# Antibody design against glycine cleavage system H protein

The target was glycine cleavage system H protein: MGVVRGCEVPEDLLYNIDNNVWIRKESDGTATVGLTSYACSLAGQIVSYTPKKVGKAVKKDKSCATVESGKWVGPAKTPVSGEVVATNDAVAAKPGLINEDPYGEGWLVKIKPDDWDGETGDLKTGGDALAAFEAKMDSDGFGGC

The starting antibody Fv, numbered sequentially along each chain, was: VH: QVQLVQSGAEVKKPGSSVKVSCKASGGDLDNLALSWVRQAPGQGLEWMGWILIEPGAANYAQKFQGRVIITADESSNTAYMELNSLKSEDTAVYYCAKILYDEGPSIPWFRLVALDIWGQGTMVTVSS VL: DIVLTQTPLSLPVSLGDQASISCRSSQSLVDDDGDTYLHWYLQKPGQSPKLLIYKASNRYSGVPDRFSGSGSGTDFTLKISRVEAEDLGVYFCSQSINIRTETFGAGTKLELK

Folding the sequences together gives this model.
């Protein structure tokens, strides 16, 4: 488990640093998308979650879900194009689960990727992700989770 | 510039419902968010709720929770406000208004600020 | 809920006068980033409200520079340096510090003496 300024950054995930999202390919060929712990710290307490419906096609860097906090509203931008194949009923019932467990139970959508190999080349992982998040935190003036 | 056009005036009986539409056109309609505000004759402004057109996520003022339903048609950039169980005190002009926002910090999120573009208003009269 | 109290409720003026309208909030309208979420609208007779000032002091596009907003925390002022006939109407302050609860002041009617 990587940590940058107190923010957990699992080293086994792929990250879009600028959009502050993670993606994990599952053994069944689907991929799970969620917010980073850093994104959750910036947003504050999440109170609303509206995913794209199952069956909807989404494009890389476009919304796959909308989340709302007391101060912010906006998209979680999918790291890959594909079809939404699952949404998270536990998060729908309790949106704060995103804050409590962003890398586990707080996932946002599952996607069947159109072209995983072709679209993940700009994503970061491991030590490169940790370094990139630290640089982003510097640029953002962020002190820590 | 974005323009908001609302449906026409309505006369309703107590206990009925009204559904007012608000269609956005022109300008940049990305991440369109619309608020509903009403004004009884000779009175001030009263916020009812707002909606993000895509994905249709709505938020309601506590006073109207359970009586108002705000929905959207993403394909036509149209919002709808339905107010149920009408009473005479619901007689008002109903406005839709576009939400001005600031862009967020390190994620592509928005902070809702003020109401910059207003529809023409829809008079709803509730009388026996 | 955050209560906004406007004073005066009616402000009689002559054209060319300077006018000043107050809005006081029951709670601070400054967020944790230091931004202030107090806004001003003008509603002319028979018209929809129009945004004048957002975030306490920022003039909206197309608003003349005779309008200025100031204040922080809980006390805010809208000033008109020289009232013109087109400025007559009702002025509302509003707050959006929490996006789930928006409120308006009761309004200040700017009218000719």
């Amino acid at each position: 488990m990587g940590v940058v300024r107190g923010c957990e950054v699992p080293e086994d995930l792929l990250y879009n640093i600028d959009n502050n999202v993670w993606i994990r390919k599952e053994s069944d060929g689907t991929a799970t998308v969620g917010l980073t712990s850093y994104a959750c710290s910036l947003a504050g307490q999440i109170v609303s979650y509206t995913p794209k419906k199952v069956g909807k096609a989404v494009k890389k860097d476009k919304s796959c879900a909308t989340v709302e906090s007391g101060k912010w509203v906006g998209p979680a931008k999918t790291p890959v194009s594909g079809e939404v194949v699952a949404t998270n009923d536990a998060v729908a019932a309790k949106p704060g689960l995103i804050n409590e467990d962003p890398y586990g139970e707080g996932w946002l959508v599952k996607i069947k990727p159109d072209d995983w190999d072709g679209e993940t080349g700009d994503l970061k992982t491991g030590g490169d992700a940790l370094a990139a998040f630290e640089a982003k935190m510097d640029s953002d003036g962020f002190g820590g989770c | 510039q974005v323009q908001l056009v609302q449906s026409g005036a309505e006369v309703k009986k107590p206990g009925s419902s009204v559904k007012v539409s608000c269609k956005a056109s022109g300008g940049d309609l990305d991440n369109l968010a619309l608020s509903w505000v009403r004004q009884a004759p000779g009175q001030g402004l009263e916020w009812m709720g707002w909606i993000l057109i895509e994905p249709g996520a709505a938020n309601y003022a506590q006073k109207f929770q359970g009586r108002v339903i705000i929905t959207a048609d993403e394909s036509s950039n149209t919002a709808y406000m339905e107010l149920n169980s009408l009473k005479s005190e619901d007689t008002a002009v109903y406005y839709c208004a576009k939400i001005l926002y600031d862009e967020g910090p390190s994620i592509p999120w928005f902070r809702l600020v003020a109401l910059d573009i207003w529809g023409q208003g829809t008079m709803v009269t509730v009388s026996s | 809920d955050i209560v906004l109290t406007q004073t005066p409720l009616s402000l009689p003026v002559s054209l060319g006068d300077q006018a000043s309208i107050s809005c006081r909030s029951s709670q601070s309208l400054v967020d944790d980033d230091g931004d202030t979420y107090l806004h001003w609208y003008l509603q002319k007779p028979g018209q929809s409200p129009k945004l004048l000032i957002y975030k306490a002091s920022n003039r909206y596009s197309g608003v003349p520079d005779r309008f200025s907003g100031s204040g922080s925390g809980t006390d805010f002022t809208l000033k008109i340096s020289r009232v013109e006939a087109e400025d007559l109407g009702v002025y509302f302050c509003s707050q959006s510090i929490n996006i789930r609860t928006e409120t308006f002041g009761a309004g200040t009617k700017l009218e000719l003496k």

Every structure and outcome here is a prediction, and none rests on a binding measurement.

## Heavy Pro55Val + Pro105Gly + Ser106Pro

This candidate ranked worse than the starting design, which remained the incumbent. In CDR-H3, Pro106 still lay against target Leu42 and Asp140 but lacked serine's hydrogen bond to Asp140. Val55 preserved the CDR-H2 contacts, although neighbouring Glu54 lost its salt bridge to target Lys52. No single replacement could be blamed.

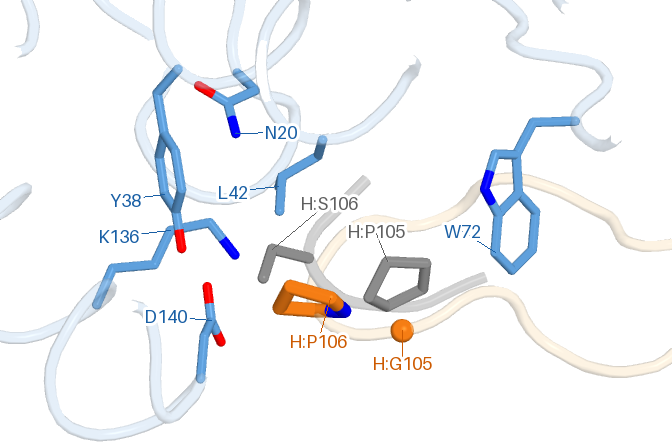
Heavy Ser106Pro and Pro105Gly near target Leu42, Trp72 and Asp140, with old side chains gray, new ones orange and target residues blue. Each close-up shows one of several predicted models, with close polar atoms joined by dashes; a bond that most other predictions lack is treated as absent in the text.

## Heavy Gly104His + Trp109Phe + light Ile97Leu

These replacements ranked far better and were all carried forward. Where glycine had only grazed target Trp72, His104 rested against both Trp72 and Leu42. Phe109 gave up tryptophan's contact with target Leu35 and hydrogen bond to the Pro75 backbone, but still filled the largely hydrophobic site formed by Ala43, Val67 and Trp72 through Pro75. Light residue 97 had no lasting contact either way. Better CDR-H3 packing plausibly explained the gain.

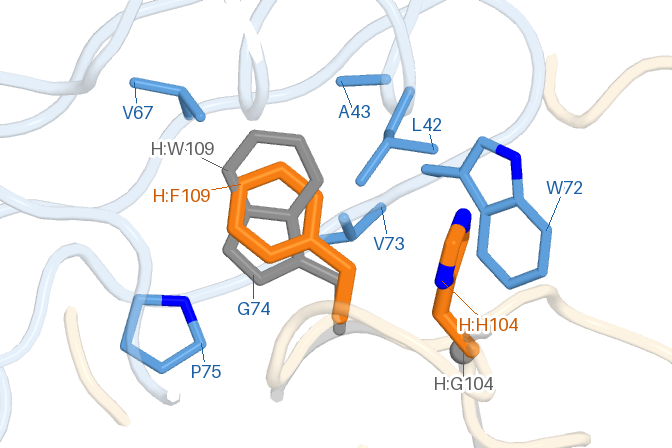
Heavy Trp109Phe and Gly104His among target Leu42, Ala43, Val67, Trp72 and Pro75.

## Heavy Ser106Asp + Phe109Leu + Phe110Tyr + light Asp31Asn

The candidate ranked far worse. Heavy Asp106 put a negative charge beside target Asp140, and Leu109 no longer reached target Val67, Val73 or Pro75. Light residues 31 and 33 also lost their salt bridges to target Lys71. Repulsion, poorer filling and lost charge pairing could each have contributed.

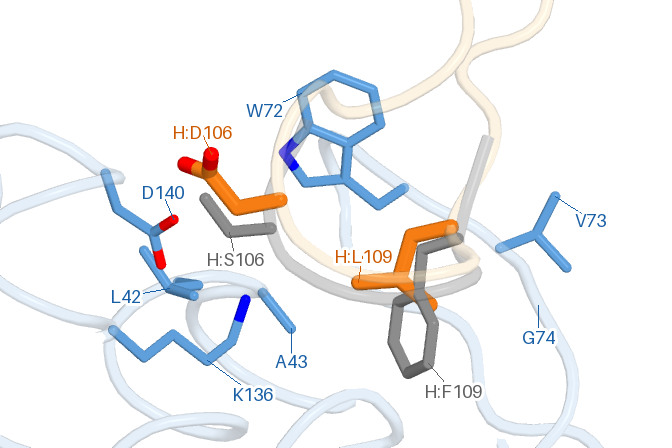
Heavy Phe109Leu and Ser106Asp with target Ala43, Trp72 and Asp140.

## Heavy Phe110Trp

Phe110Trp ranked about level with the incumbent and was not kept. The larger ring traded contact with target Val73 for Gly74 and Pro75, while the backbone hydrogen bond to Val73 survived. The choice of aromatic ring seemed to matter little here.

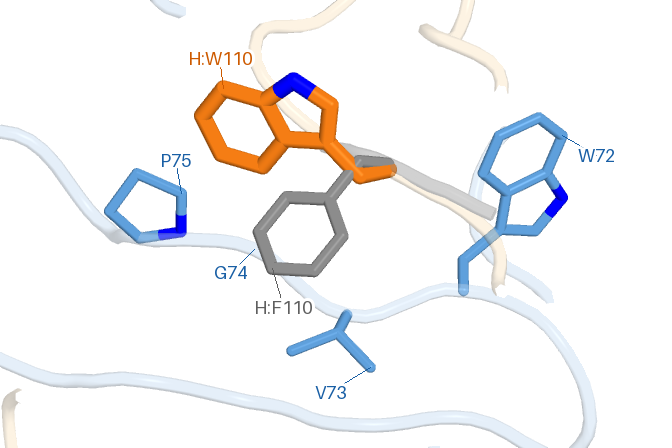
Heavy Phe110Trp beside target Val73, Gly74 and Pro75.

## Heavy Pro55Leu + Ser106Val + Phe109Arg + light Asp33Ser

This set ranked far worse, and its placement on the target was too uncertain to read contacts from. Arginine would bring a charge into the hydrophobic site of heavy Phe109, and light Ser33 could not form aspartate's salt bridge to target Lys71, but these remained possible causes only.

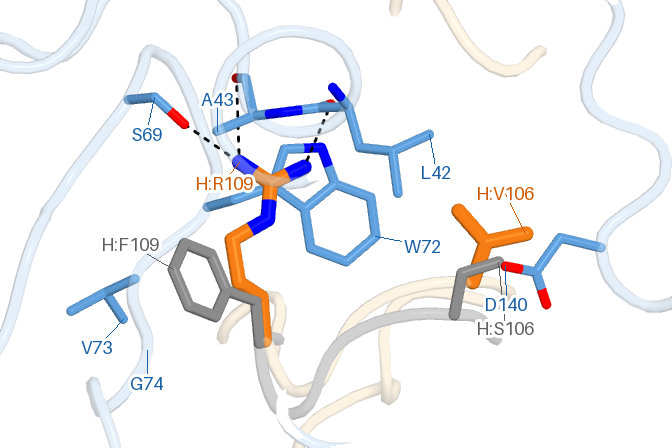
Heavy Phe109Arg and Ser106Val near target Leu42, Trp72 and Asp140.

## Heavy His104Ile

On its own, His104Ile ranked far worse. Isoleucine touched target Trp72 but not Leu42, and nearby heavy Ser106 and Ile107 lost contact with target Leu42 and Ala43, respectively. Hydrophobicity alone was apparently insufficient: histidine's flat, polar ring may have helped seat the whole loop.

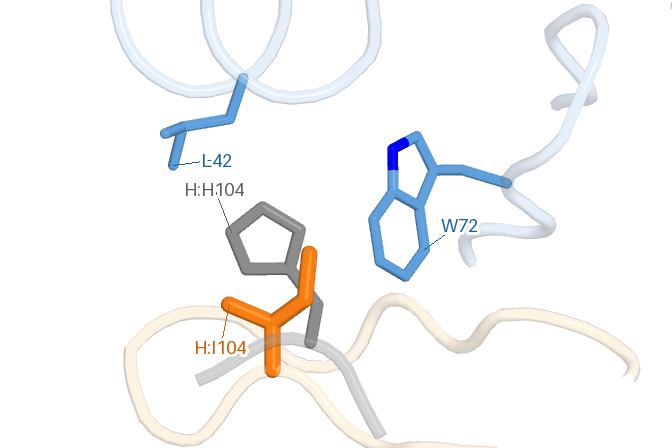
Heavy His104Ile with target Leu42 and Trp72.

## Heavy Ser106Ile + Pro108Ser + Leu112Ile + light Asp31Glu

The incumbent stayed, as this candidate ranked worse. Heavy Ile106 lost the hydrogen bonds to target Lys136 and Asp140, and adjacent Ile107 lost contact with target Asn20 and Ala39. Ser108 hydrogen-bonded to target Lys77, and light Glu31 maintained the Lys71 salt bridge. A bulkier 106 or more flexible 108 may have unsettled CDR-H3.

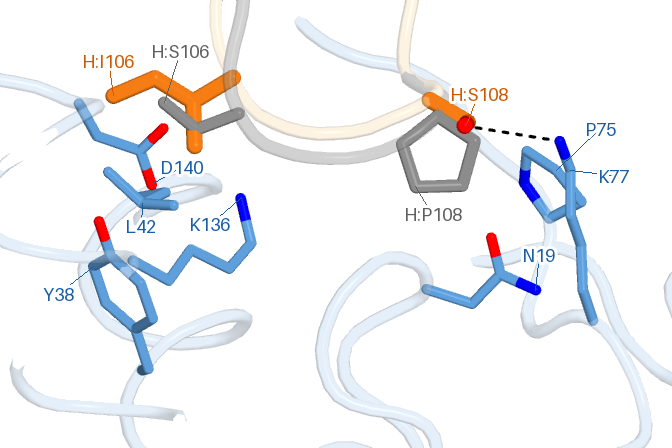
Heavy Ser106Ile and Pro108Ser near target Leu42, Lys77, Lys136 and Asp140.

## Heavy Trp50Leu + Asp102Gly + Phe110Gln

Together these ranked worse. Both heavy Trp50 and Phe110 had leaned on target Val73, and neither replacement did, although Gln110 retained the backbone hydrogen bond. Residue 102 stayed peripheral. Reduced aromatic cover around Val73 may have mattered, as may the loss of light Asp33's salt bridge to target Lys71.

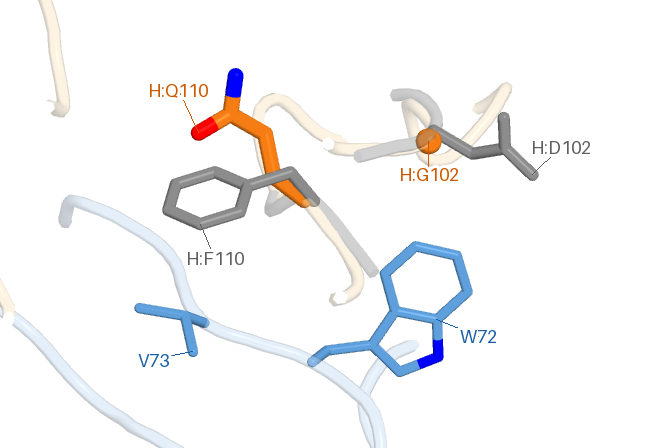
Heavy Phe110Gln and Asp102Gly with target Trp72 and Val73.

## Heavy Leu52Phe + His104Asp + Ser106Asn + Phe110Pro

The result ranked far worse, with no reliable binding arrangement predicted. Proline lacks a backbone NH and so could have disrupted the pairing of heavy 110 with target Val73. Asp104 also removed the ring lying against target Leu42 and Trp72. Neither explanation could be checked.

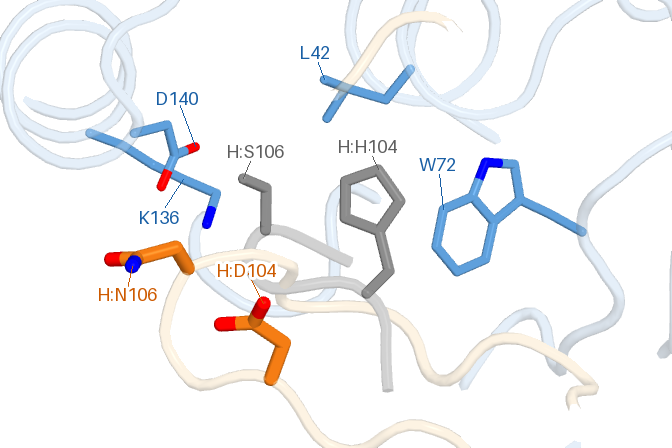
Heavy Ser106Asn and His104Asp, overlaid on the incumbent's pose, near target Leu42, Trp72 and Asp140.

## Heavy Asp102Phe + Pro108Tyr + Arg111Trp + light Asp31Glu

This combination ranked worse. Heavy Tyr108 added hydrogen bonds to the backbone of target Asn19 and Pro75, and Trp111 matched arginine's contacts with target Lys71 and Trp72. However, heavy Ile107 lost target Ala43, Phe109 lost Pro75, and light Glu31 made no salt bridge this time. The new bonds may have come at the expense of neighbouring contacts.

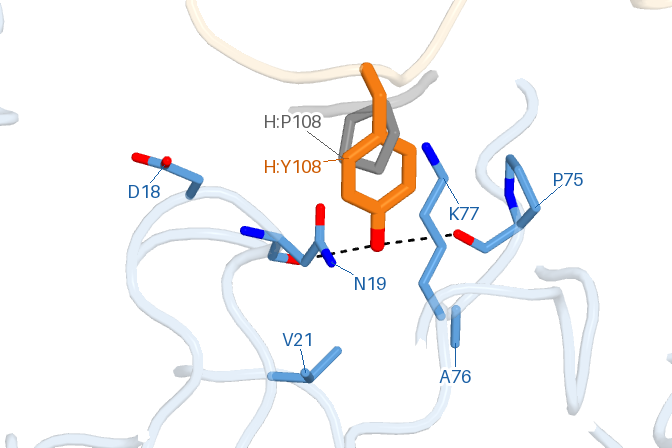
Heavy Pro108Tyr among target Asn19, Pro75 and Lys77.

## Heavy Glu54Ile + Pro55Leu + Ser106Ala + Phe110Tyr

The ranking was essentially unchanged, and nothing was adopted. Ile54 forfeited the salt bridge to target Lys52, while Leu55 moved from target Thr50 toward Gly74 and Pro75. Tyr110 held the backbone bond to target Val73. Ala106 preserved serine's contacts apart from the hydrogen bond to target Asp140, suggesting that bond was dispensable.

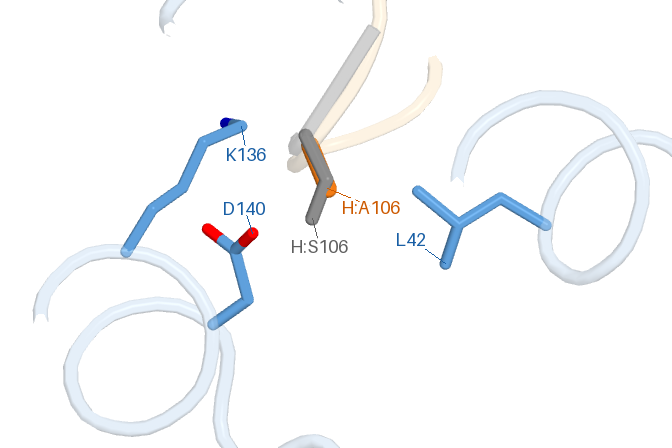
Heavy Ser106Ala with target Leu42, Lys136 and Asp140.

## Heavy His104Arg + Pro105Tyr + light Arg100Ser

Against the incumbent, this candidate ranked far worse. Heavy Arg104 made no stable contact, and Ser106 came away from target Leu42 and Asp140, although Tyr105 reached Trp72. In CDR-L3, Ser100 lost arginine's salt bridge to target Glu68. Either vacated site could have been costly.

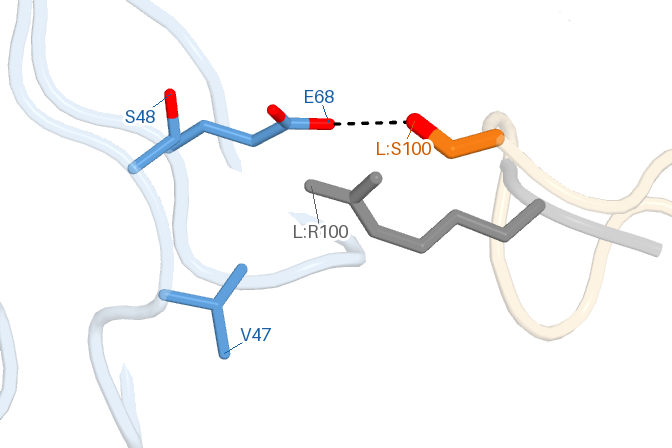
Light Arg100Ser near target Val47 and Glu68.

## Heavy Gly56Glu + Ser106Ala + Phe110Tyr + light Asn98Thr

This candidate ranked better and became the incumbent. Heavy Glu56 made a backbone hydrogen bond to target Thr66, where glycine had made no regular contact, and Glu54 gained one to the target Ser63 backbone. Light residue 98 still only brushed target Gly70. Since Ala106 and Tyr110 had also appeared in a level candidate, a better-seated CDR-H2 was a plausible, though unisolated, cause.

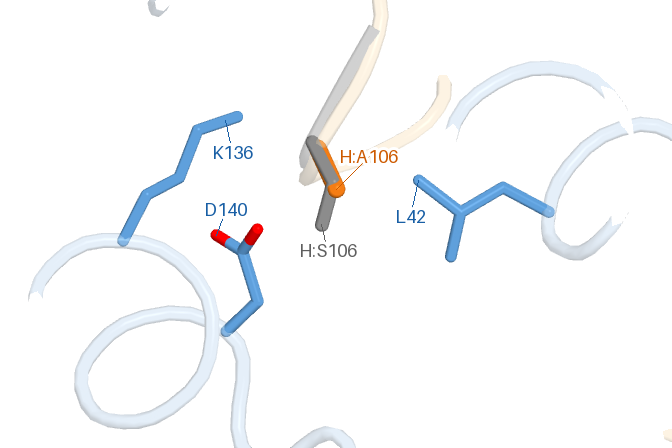
Heavy Ser106Ala beside target Leu42, Lys136 and Asp140.

## Light Arg100His

Arg100His ranked better by itself and was retained. Histidine exchanged the salt bridge to target Glu68 for a hydrogen bond and dropped a contact with target Val47, while neighbouring light Ile99 gained contact with target Trp72. A compact polar partner for Glu68 perhaps let CDR-L3 settle more closely.

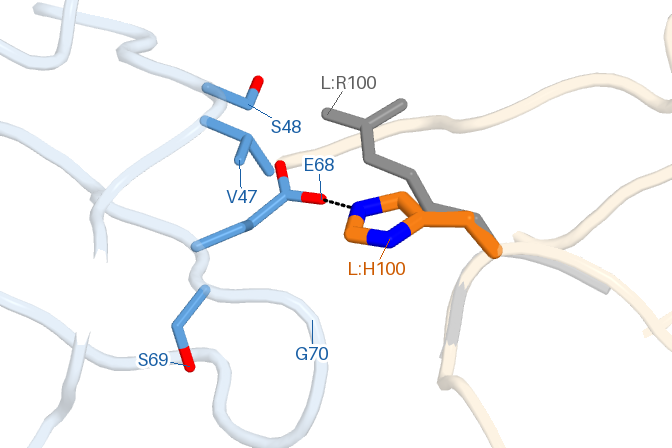
Light Arg100His with target Val47, Glu68 and Gly70.

## Heavy Glu56Ala + Asp102Val + Phe109Leu + light Asp32Asn

These replacements ranked far worse and were discarded. Heavy Ala56 lost the backbone bond to target Thr66 and a salt bridge to Lys52 that Glu56 made in the incumbent. Leu109 again fell short of target Val67 and Pro75, and light Asn32 reduced a salt bridge with target Lys71 to a hydrogen bond. The losses probably added up.

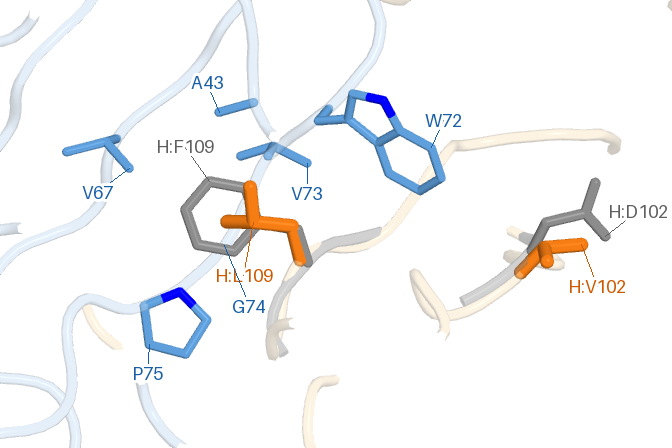
Heavy Phe109Leu and Asp102Val near target Val67, Trp72 and Pro75.

## The resulting design

The best design carried heavy Gly56Glu + Gly104His + Ser106Ala + Trp109Phe + Phe110Tyr and light Ile97Leu + Asn98Thr + Arg100His. It ranked far better than the start, with a confidently predicted interface.

Its sequence was: VH: QVQLVQSGAEVKKPGSSVKVSCKASGGDLDNLALSWVRQAPGQGLEWMGWILIEPEAANYAQKFQGRVIITADESSNTAYMELNSLKSEDTAVYYCAKILYDEHPAIPFYRLVALDIWGQGTMVTVSS VL: DIVLTQTPLSLPVSLGDQASISCRSSQSLVDDDGDTYLHWYLQKPGQSPKLLIYKASNRYSGVPDRFSGSGSGTDFTLKISRVEAEDLGVYFCSQSLTIHTETFGAGTKLELK

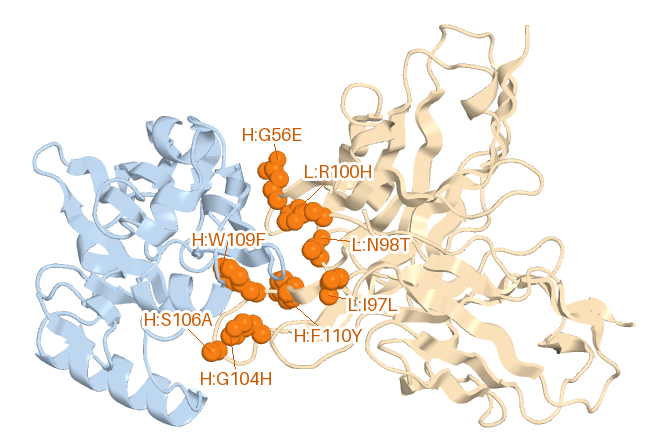
The whole final complex, with the target pale blue, the binder pale orange and side chains differing from the start as orange spheres.

## What the predictions favor

The predictions favor a CDR-H3 fitted between target Leu42 and the Trp72 to Pro75 stretch. At heavy 104 they favor histidine, which in the final design also hydrogen-bonded to the Leu42 backbone. Heavy 109 suited an aromatic ring, preferably phenylalanine, and 106 a small residue, alanine or serine. Heavy 110 accepted phenylalanine, tyrosine or tryptophan, each preserving the backbone bond to target Val73.

Around this core, they favor light aspartates 31 to 33 facing target Lys71, heavy glutamates 54 and 56 near target Lys52, and light His100 against target Glu68.

The clearest replacement to avoid was isoleucine at heavy 104. With less certainty, because they came in combinations, the predictions also disfavor charged residues at heavy 104, leucine or arginine at 109, larger or acidic residues at 106, proline at 108 being replaced, glutamine or proline at 110, and neutralizing the light-chain aspartates.